# Designing a nanobody against the sulfur carrier protein ThiS

The target was the sulfur carrier protein ThiS from Rhodobacterales.

Target sequence: MTIVIELPATLRPYASGESRVALDGQDSFGEALDALVTRHPRLRKRLLTSSGAIYDFVGVFLNDRRLARDDMPDLTLADGDVVSFVPAMAGG

Starting nanobody, numbered sequentially along the chain: QVQLVESGGGLVQAGGSLRLSCAASRRISSLGYMAWFRQAPGKEREFVAKIEFWISTTTYGDSVKGRFTISRDKGKNTVYLQMDSLKPEDTAVYYCAAILPDSDNDDDFALDYWGQGTQVTVSS

Predicted starting complex, target first:
């Protein structure tokens, strides 16, 4: 199973300049998030609090639909899903 | 405020199994992670296991690795500790604890909320 993480311009420097990160073998949002920050450790402090939660100011989208925060910890992903992270930052 | 209620403690023979539960009064999405600690009389509190809810990782103390499993039910505010291959050394009061998502506390023993504990006794 392959999913894609899309990153806005403001986050790309922390992912070696990549705008899209393909991840294989993850069935859940939480596993995908772990794989993402393992591959690109500099993204962690841009997306997650020290307690491991996604910052309130980071929007998360699945296939262009905004996810509710209550749904994220239990969210399963499907092959071909596209997840986007959109922090509330100027210059996006 | 978050209230944590442990259950499932009891008396079990060495080699046996026991499953602890910790019910939180708020949704998992309003917490950063939950953890189990234990304390035997006259000893220091010891980290047992941690489950992070967002980045979906688990961590275990060295003395329980391979024997204990921390988990949760999808859609519920309850975390479990499955304890297998129990030893008399596992006898302790087991505490559930939780940290808020925006906490900047990195002291393992200063989590934001603590339960009252449940006794586990392993007889030989």

All structures and binding effects described here were computed rather than measured, and however plausible, they remain predictions.

1. The first variant carried S56P in CDR2, where the serine lay against target G30. Predicted binding was improved, and this variant became the template, the design on which further changes were made. Proline kept the G30 contact and may have helped by stiffening the loop. Elsewhere, binder S29 gained packing and a backbone hydrogen bond with target R69, and binder P101 reached target A53, while binder R72 let go of target P73.

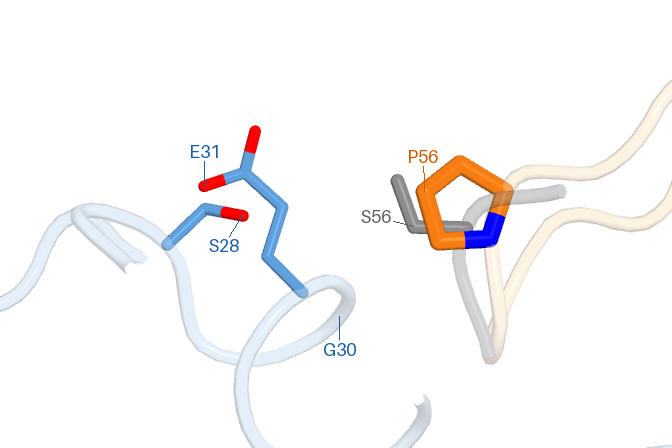
S56P beside target S28, G30 and E31, with the old side chain in gray, the new one in orange and target residues in blue. Dashes in these pictures mark polar contacts in a single prediction; the description keeps to bonds found in a majority of the models.

2. Y33N replaced a CDR1 tyrosine that rested on target S51. The variant came out far behind in the prediction. No reliable binding mode emerged, perhaps because asparagine was too small to supply the ring's packing surface.

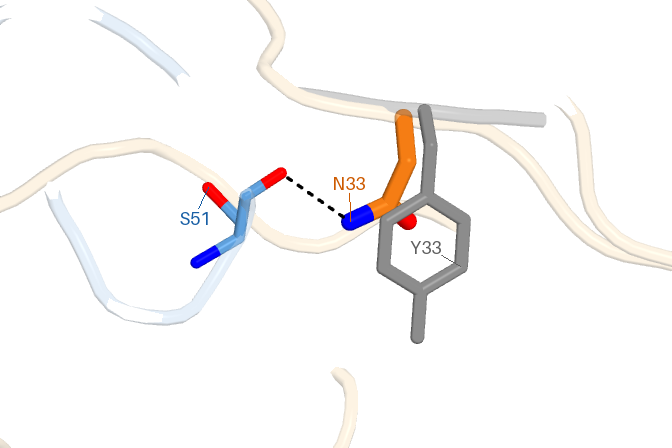
Y33N near target S51.

3. L31Y enlarged a CDR1 residue that only grazed target A53. The modelled interface deteriorated sharply, leaving the nanobody's placement uncertain. So slight a contact hardly explained this, although tyrosine may have crowded the interface or disturbed its own loop.

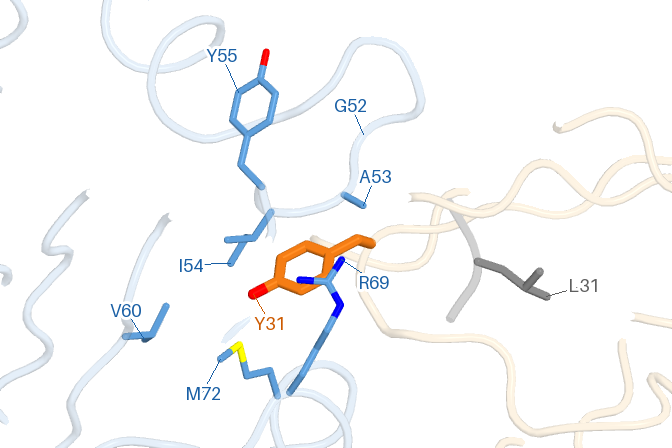
L31Y overlaid on the template's pose, near target G52, A53, I54 and R69.

4. In CDR1, S29 lay against target R69, D70 and P73, hydrogen bonding to D70 and, through the backbone, to R69. With S29P, predicted binding was greatly reduced, and no convincing complex formed. Proline has neither a hydroxyl nor a backbone NH, so it probably could not sustain this polar network.

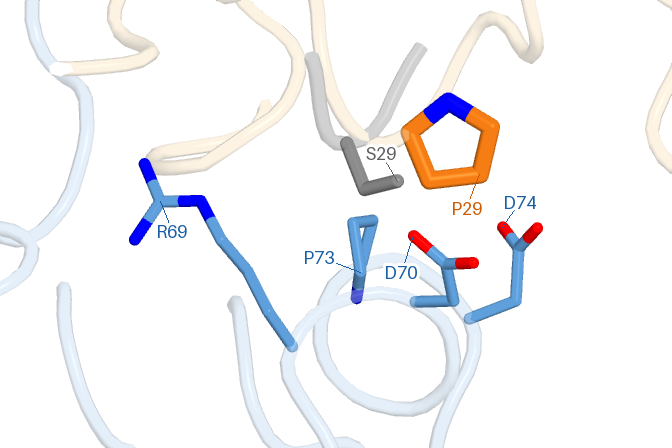
S29P overlaid on the template's pose, with target R69, D70, P73 and D74.

5. I55Y altered the CDR2 isoleucine that nestled against target L33, D34 and L48. This variant was expected to be a much weaker binder. It had no dependable pose, suggesting that the patch formed by the two leucines could not accommodate a large ring with a polar tip.

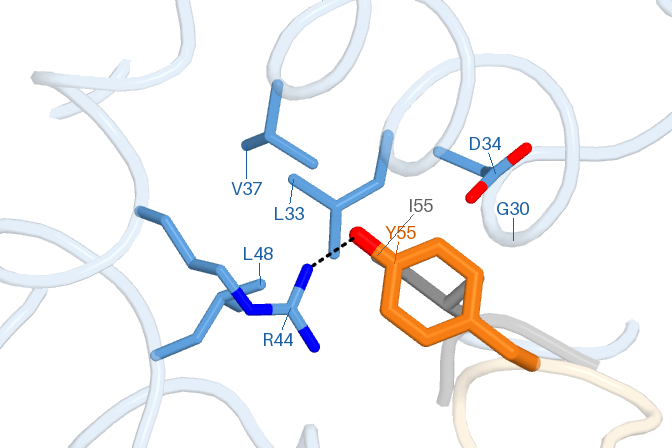
I55Y among target L33, D34, V37 and L48.

6. I55R put arginine at the same site, facing target L33, D34 and L48. It fell far behind the template in the prediction, and its position on the target was unresolved. A salt bridge to D34 was conceivable, but placing a charge against the leucines was probably too costly.

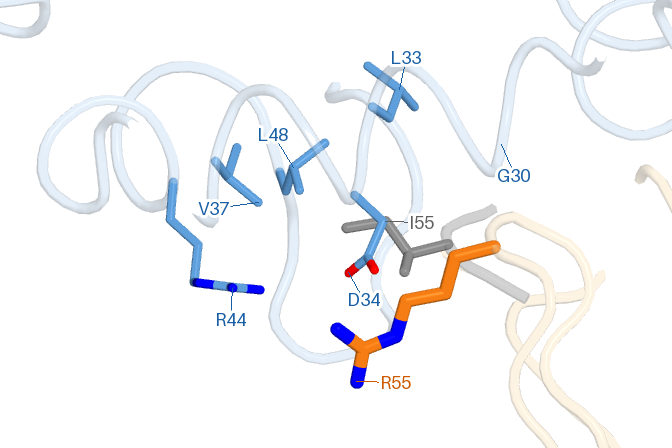
I55R with target L33, D34, R44 and L48.

7. I28R changed a CDR1 isoleucine in contact with target P73. Predicted binding dropped steeply, and the model settled on no clear arrangement. The nonpolar ring of P73 presumably suited a compact hydrocarbon partner better than a long, charged one.

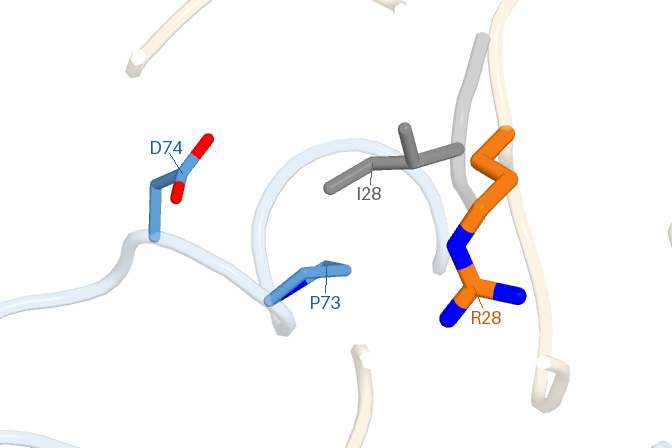
I28R overlaid on the template's pose, beside target P73 and D74.

8. I55N exchanged the isoleucine on target L33, D34 and L48 for a polar residue of similar size. The modelled interface deteriorated severely, with no trustworthy pose. Together with the tyrosine and arginine variants, this implied that the site needed nonpolar character as well as modest size.

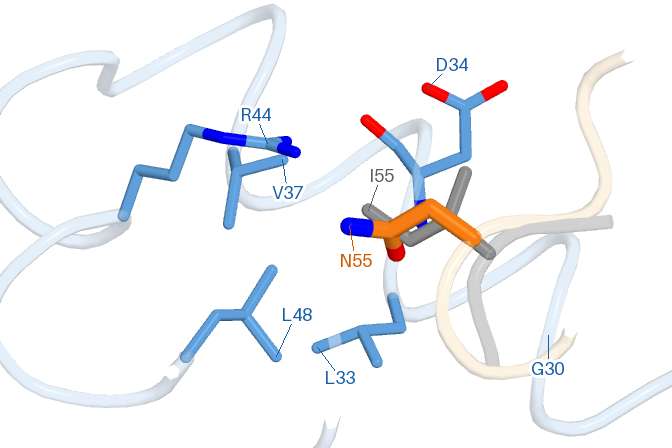
I55N overlaid on the template's pose, near target L33, D34 and L48.

9. L100D introduced an acid into CDR3, where the leucine made a backbone hydrogen bond to target S51. Predicted binding was reduced. The aspartate only brushed S51, and CDR1 shifted: binder R27 traded its salt bridge with target D70 for one with D71, binder S29 and S30 made new contacts with D70, and binder I28 left target P73. The short, charged side chain may have altered the CDR3 conformation and, with it, the seating of the nanobody.

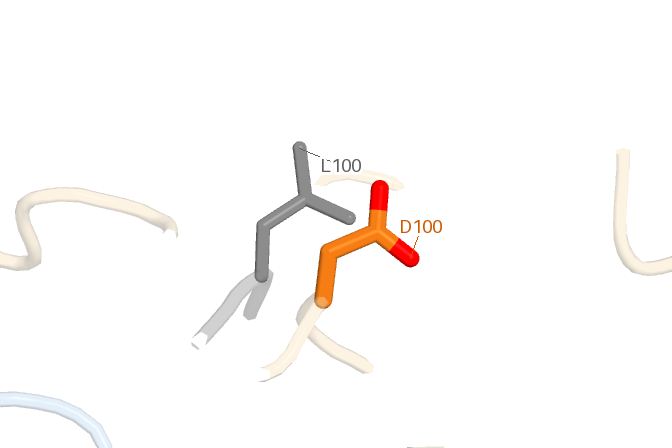
L100D, with no target residue close enough to be drawn.

10. R27Y removed the CDR1 arginine that lay against target D70 and formed a salt bridge with it. The result was expected to bind far more weakly, and it could not be placed with confidence. Loss of a positive charge beside this acidic stretch of the target was a likely cause.

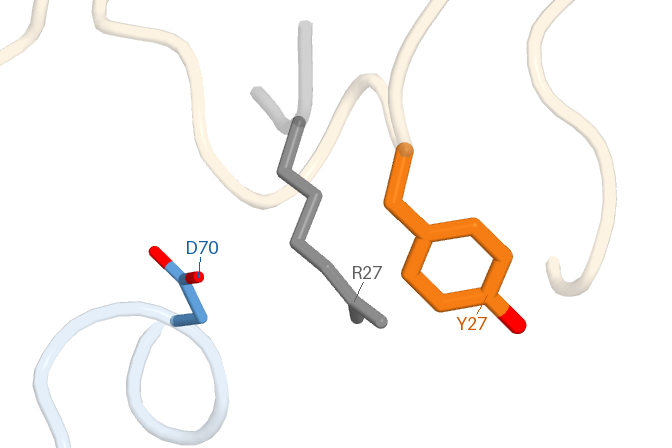
R27Y next to target D70.

11. S29Y put an aromatic ring in place of the serine that touched target R69, D70 and P73. The variant finished far behind in the prediction. Tyrosine lay against target P73 and D74 and hydrogen bonded to D74, but the bonds to R69 and D70 were gone, and binder I28 lost P73. The ring was apparently too large for the serine's niche.

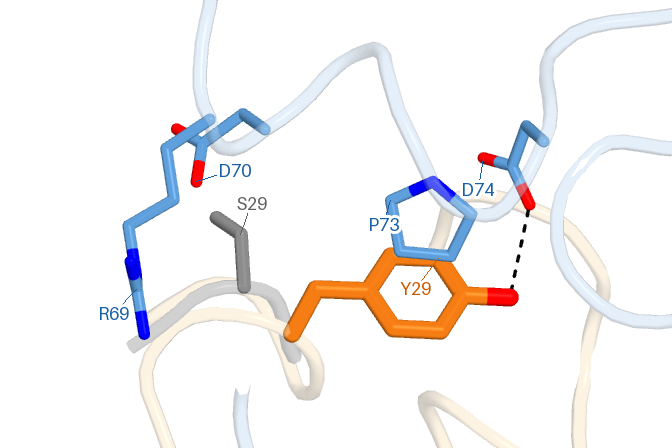
S29Y with target R69, D70, P73 and D74.

12. L100R placed a long, basic side chain at the CDR3 position whose backbone bonded to target S51. The variant came out ahead in the prediction and became the template. The hydrogen bond persisted, while binder P101 lost its contact with target A53. No new contact explained the gain, though arginine may have supported the loop or complemented the target's acidic surface from a distance.

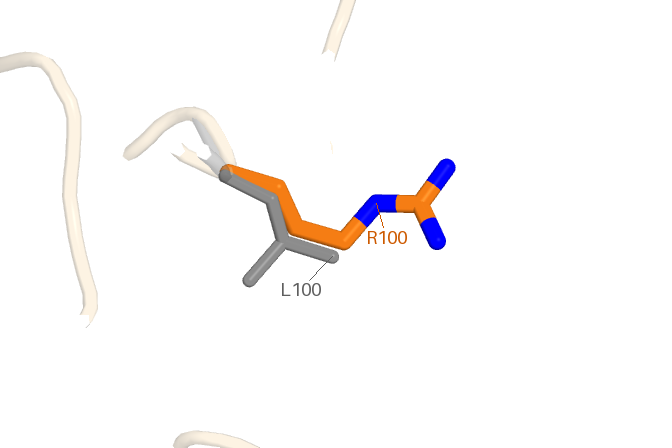
L100R, with no target residue within drawing range.

13. R100S shortened that arginine, whose only link to the target was the backbone bond to S51. Predicted binding was greatly reduced. The bond survived, and binder D102 gained a salt bridge to target R69, but binder I28 lost target P73 and binder S29 lost its hydrogen bond to target D70. Since leucine and arginine both outperformed aspartate and serine, a longer side chain here may have helped to position the loops.

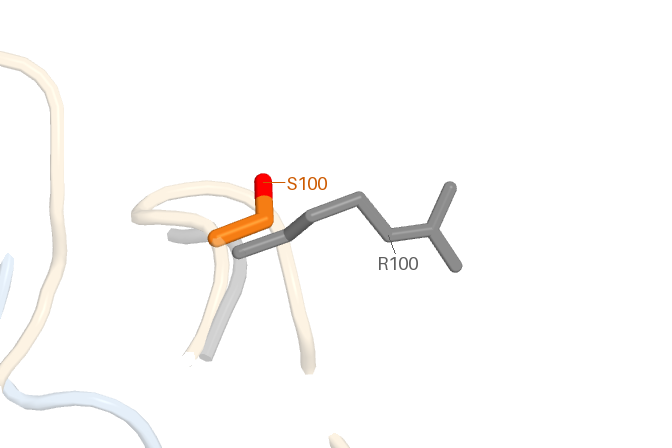
R100S, shown without target residues because none lay near enough.

14. P56L substituted leucine for the CDR2 proline lying on target G30. The modelled interface deteriorated markedly. Leucine still touched G30, and binder K74 even gained a hydrogen bond to the backbone of target D74, so the contacts did not account for the decline. Proline's advantage over both serine and leucine pointed to its compact, rigid ring.

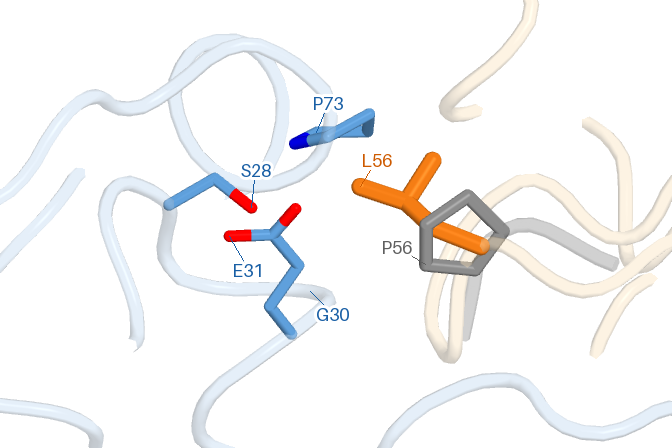
P56L beside target S28, G30, E31 and P73.

15. I99Y changed a CDR3 isoleucine that leaned on target S51. A much weaker binder was predicted. Tyrosine kept the S51 contact, but binder I55 separated from target L48, suggesting that the added bulk had eased CDR2 away from its hydrophobic patch.

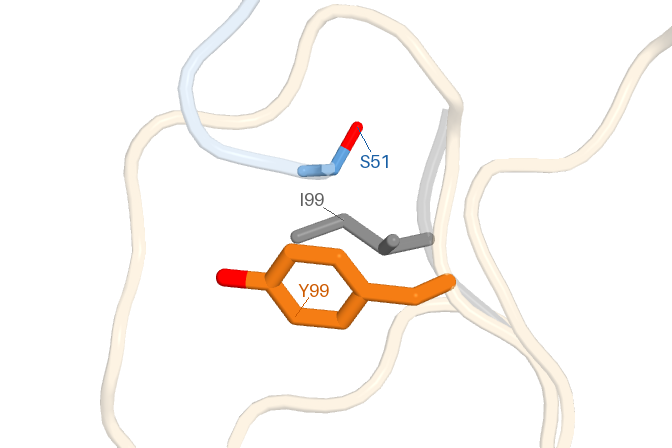
I99Y next to target S51.

16. S29W replaced the serine that, in this template, touched target R69 and hydrogen bonded to D70. Predicted binding fell substantially. Tryptophan merely skimmed target D70 and P73. Binder S30 took up contacts with R69 and D70, and binder R27 moved its salt bridge from D70 to D71, while binder I28 and I55 lost target P73 and L48, respectively. As with tyrosine, a large ring seemed to dislodge its neighbors.

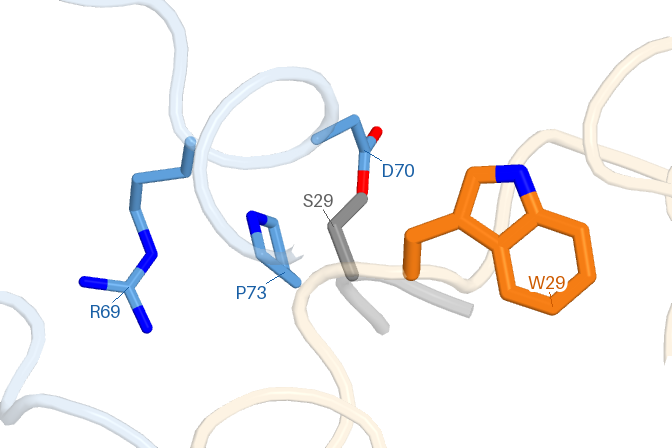
S29W with target R69, D70 and P73.

17. D108L altered a CDR3 aspartate that had no persistent contact with the target. Predicted binding was essentially unchanged, and the template was retained. Leucine made no lasting contact either, consistent with a position outside the interface.

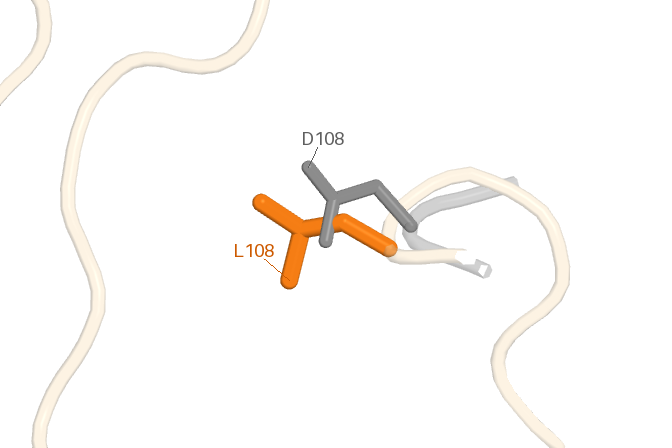
D108L, with no target residue close enough to appear.

18. S103Q lengthened a CDR3 residue that made a backbone hydrogen bond to target S50. This variant came out behind in the prediction. Glutamine preserved the bond, and the contacts offered no explanation for the loss.

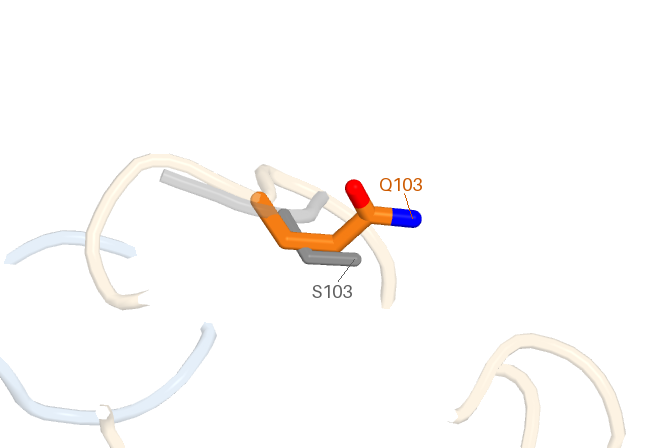
S103Q, with no target residue near enough to show.

19. P101A replaced the CDR3 proline that formed backbone hydrogen bonds with target T49 and S51. The modelled interface improved, and the change was kept. Alanine retained both bonds, although binder S103 lost its bond to target S50. The contacts alone did not explain the gain, but a less constrained backbone may have fitted the target loop more comfortably.

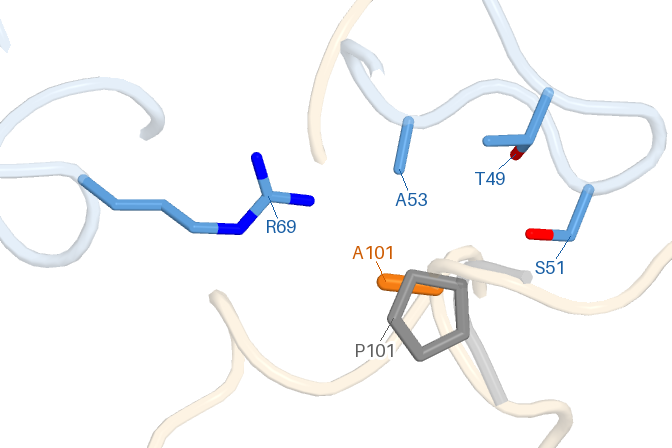
P101A with target T49, S51, A53 and R69.

The best design combined S56P, L100R and P101A. It had a confidently modelled interface and was expected to be a much stronger binder than the starting nanobody.

Final sequence: QVQLVESGGGLVQAGGSLRLSCAASRRISSLGYMAWFRQAPGKEREFVAKIEFWIPTTTYGDSVKGRFTISRDKGKNTVYLQMDSLKPEDTAVYYCAAIRADSDNDDDFALDYWGQGTQVTVSS

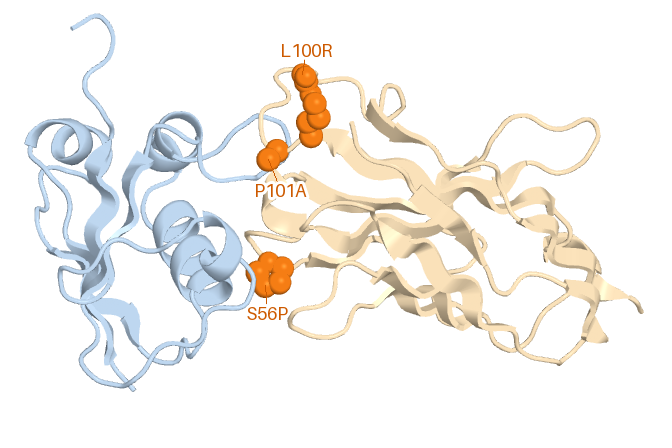
The final complex, with the target in pale blue, the binder in pale orange and the side chains that differ from the start as orange spheres.

Against this target, the predictions favored a compact, nonpolar core in CDR2. Binder I55 lay on target L33, D34 and L48, where aromatic, charged and polar replacements all fared badly, and rigid P56 suited target G30. Binder W54, which was never varied, covered target G52, A53, I54, R69, M72 and P73. In CDR1, the preferred residues were a basic R27 near target D70, a nonpolar I28 on target P73, and a small, hydrogen-bonding S29 at target R69 and D70. Framework residues R72, K74 and G75, also untested, met target D74.

CDR3 held target T49 and S51 mainly through backbone hydrogen bonds, and did best in the predictions with isoleucine at 99, a long side chain such as arginine at 100, alanine at 101 and serine at 103. Binder L31 and Y33 were also best left in place, although neither made a steady contact in the final model. The predictions disfavored new aromatic bulk at binder positions 27, 29, 31, 55 and 99, proline at 29, leucine at 56, and short polar or acidic residues at 100.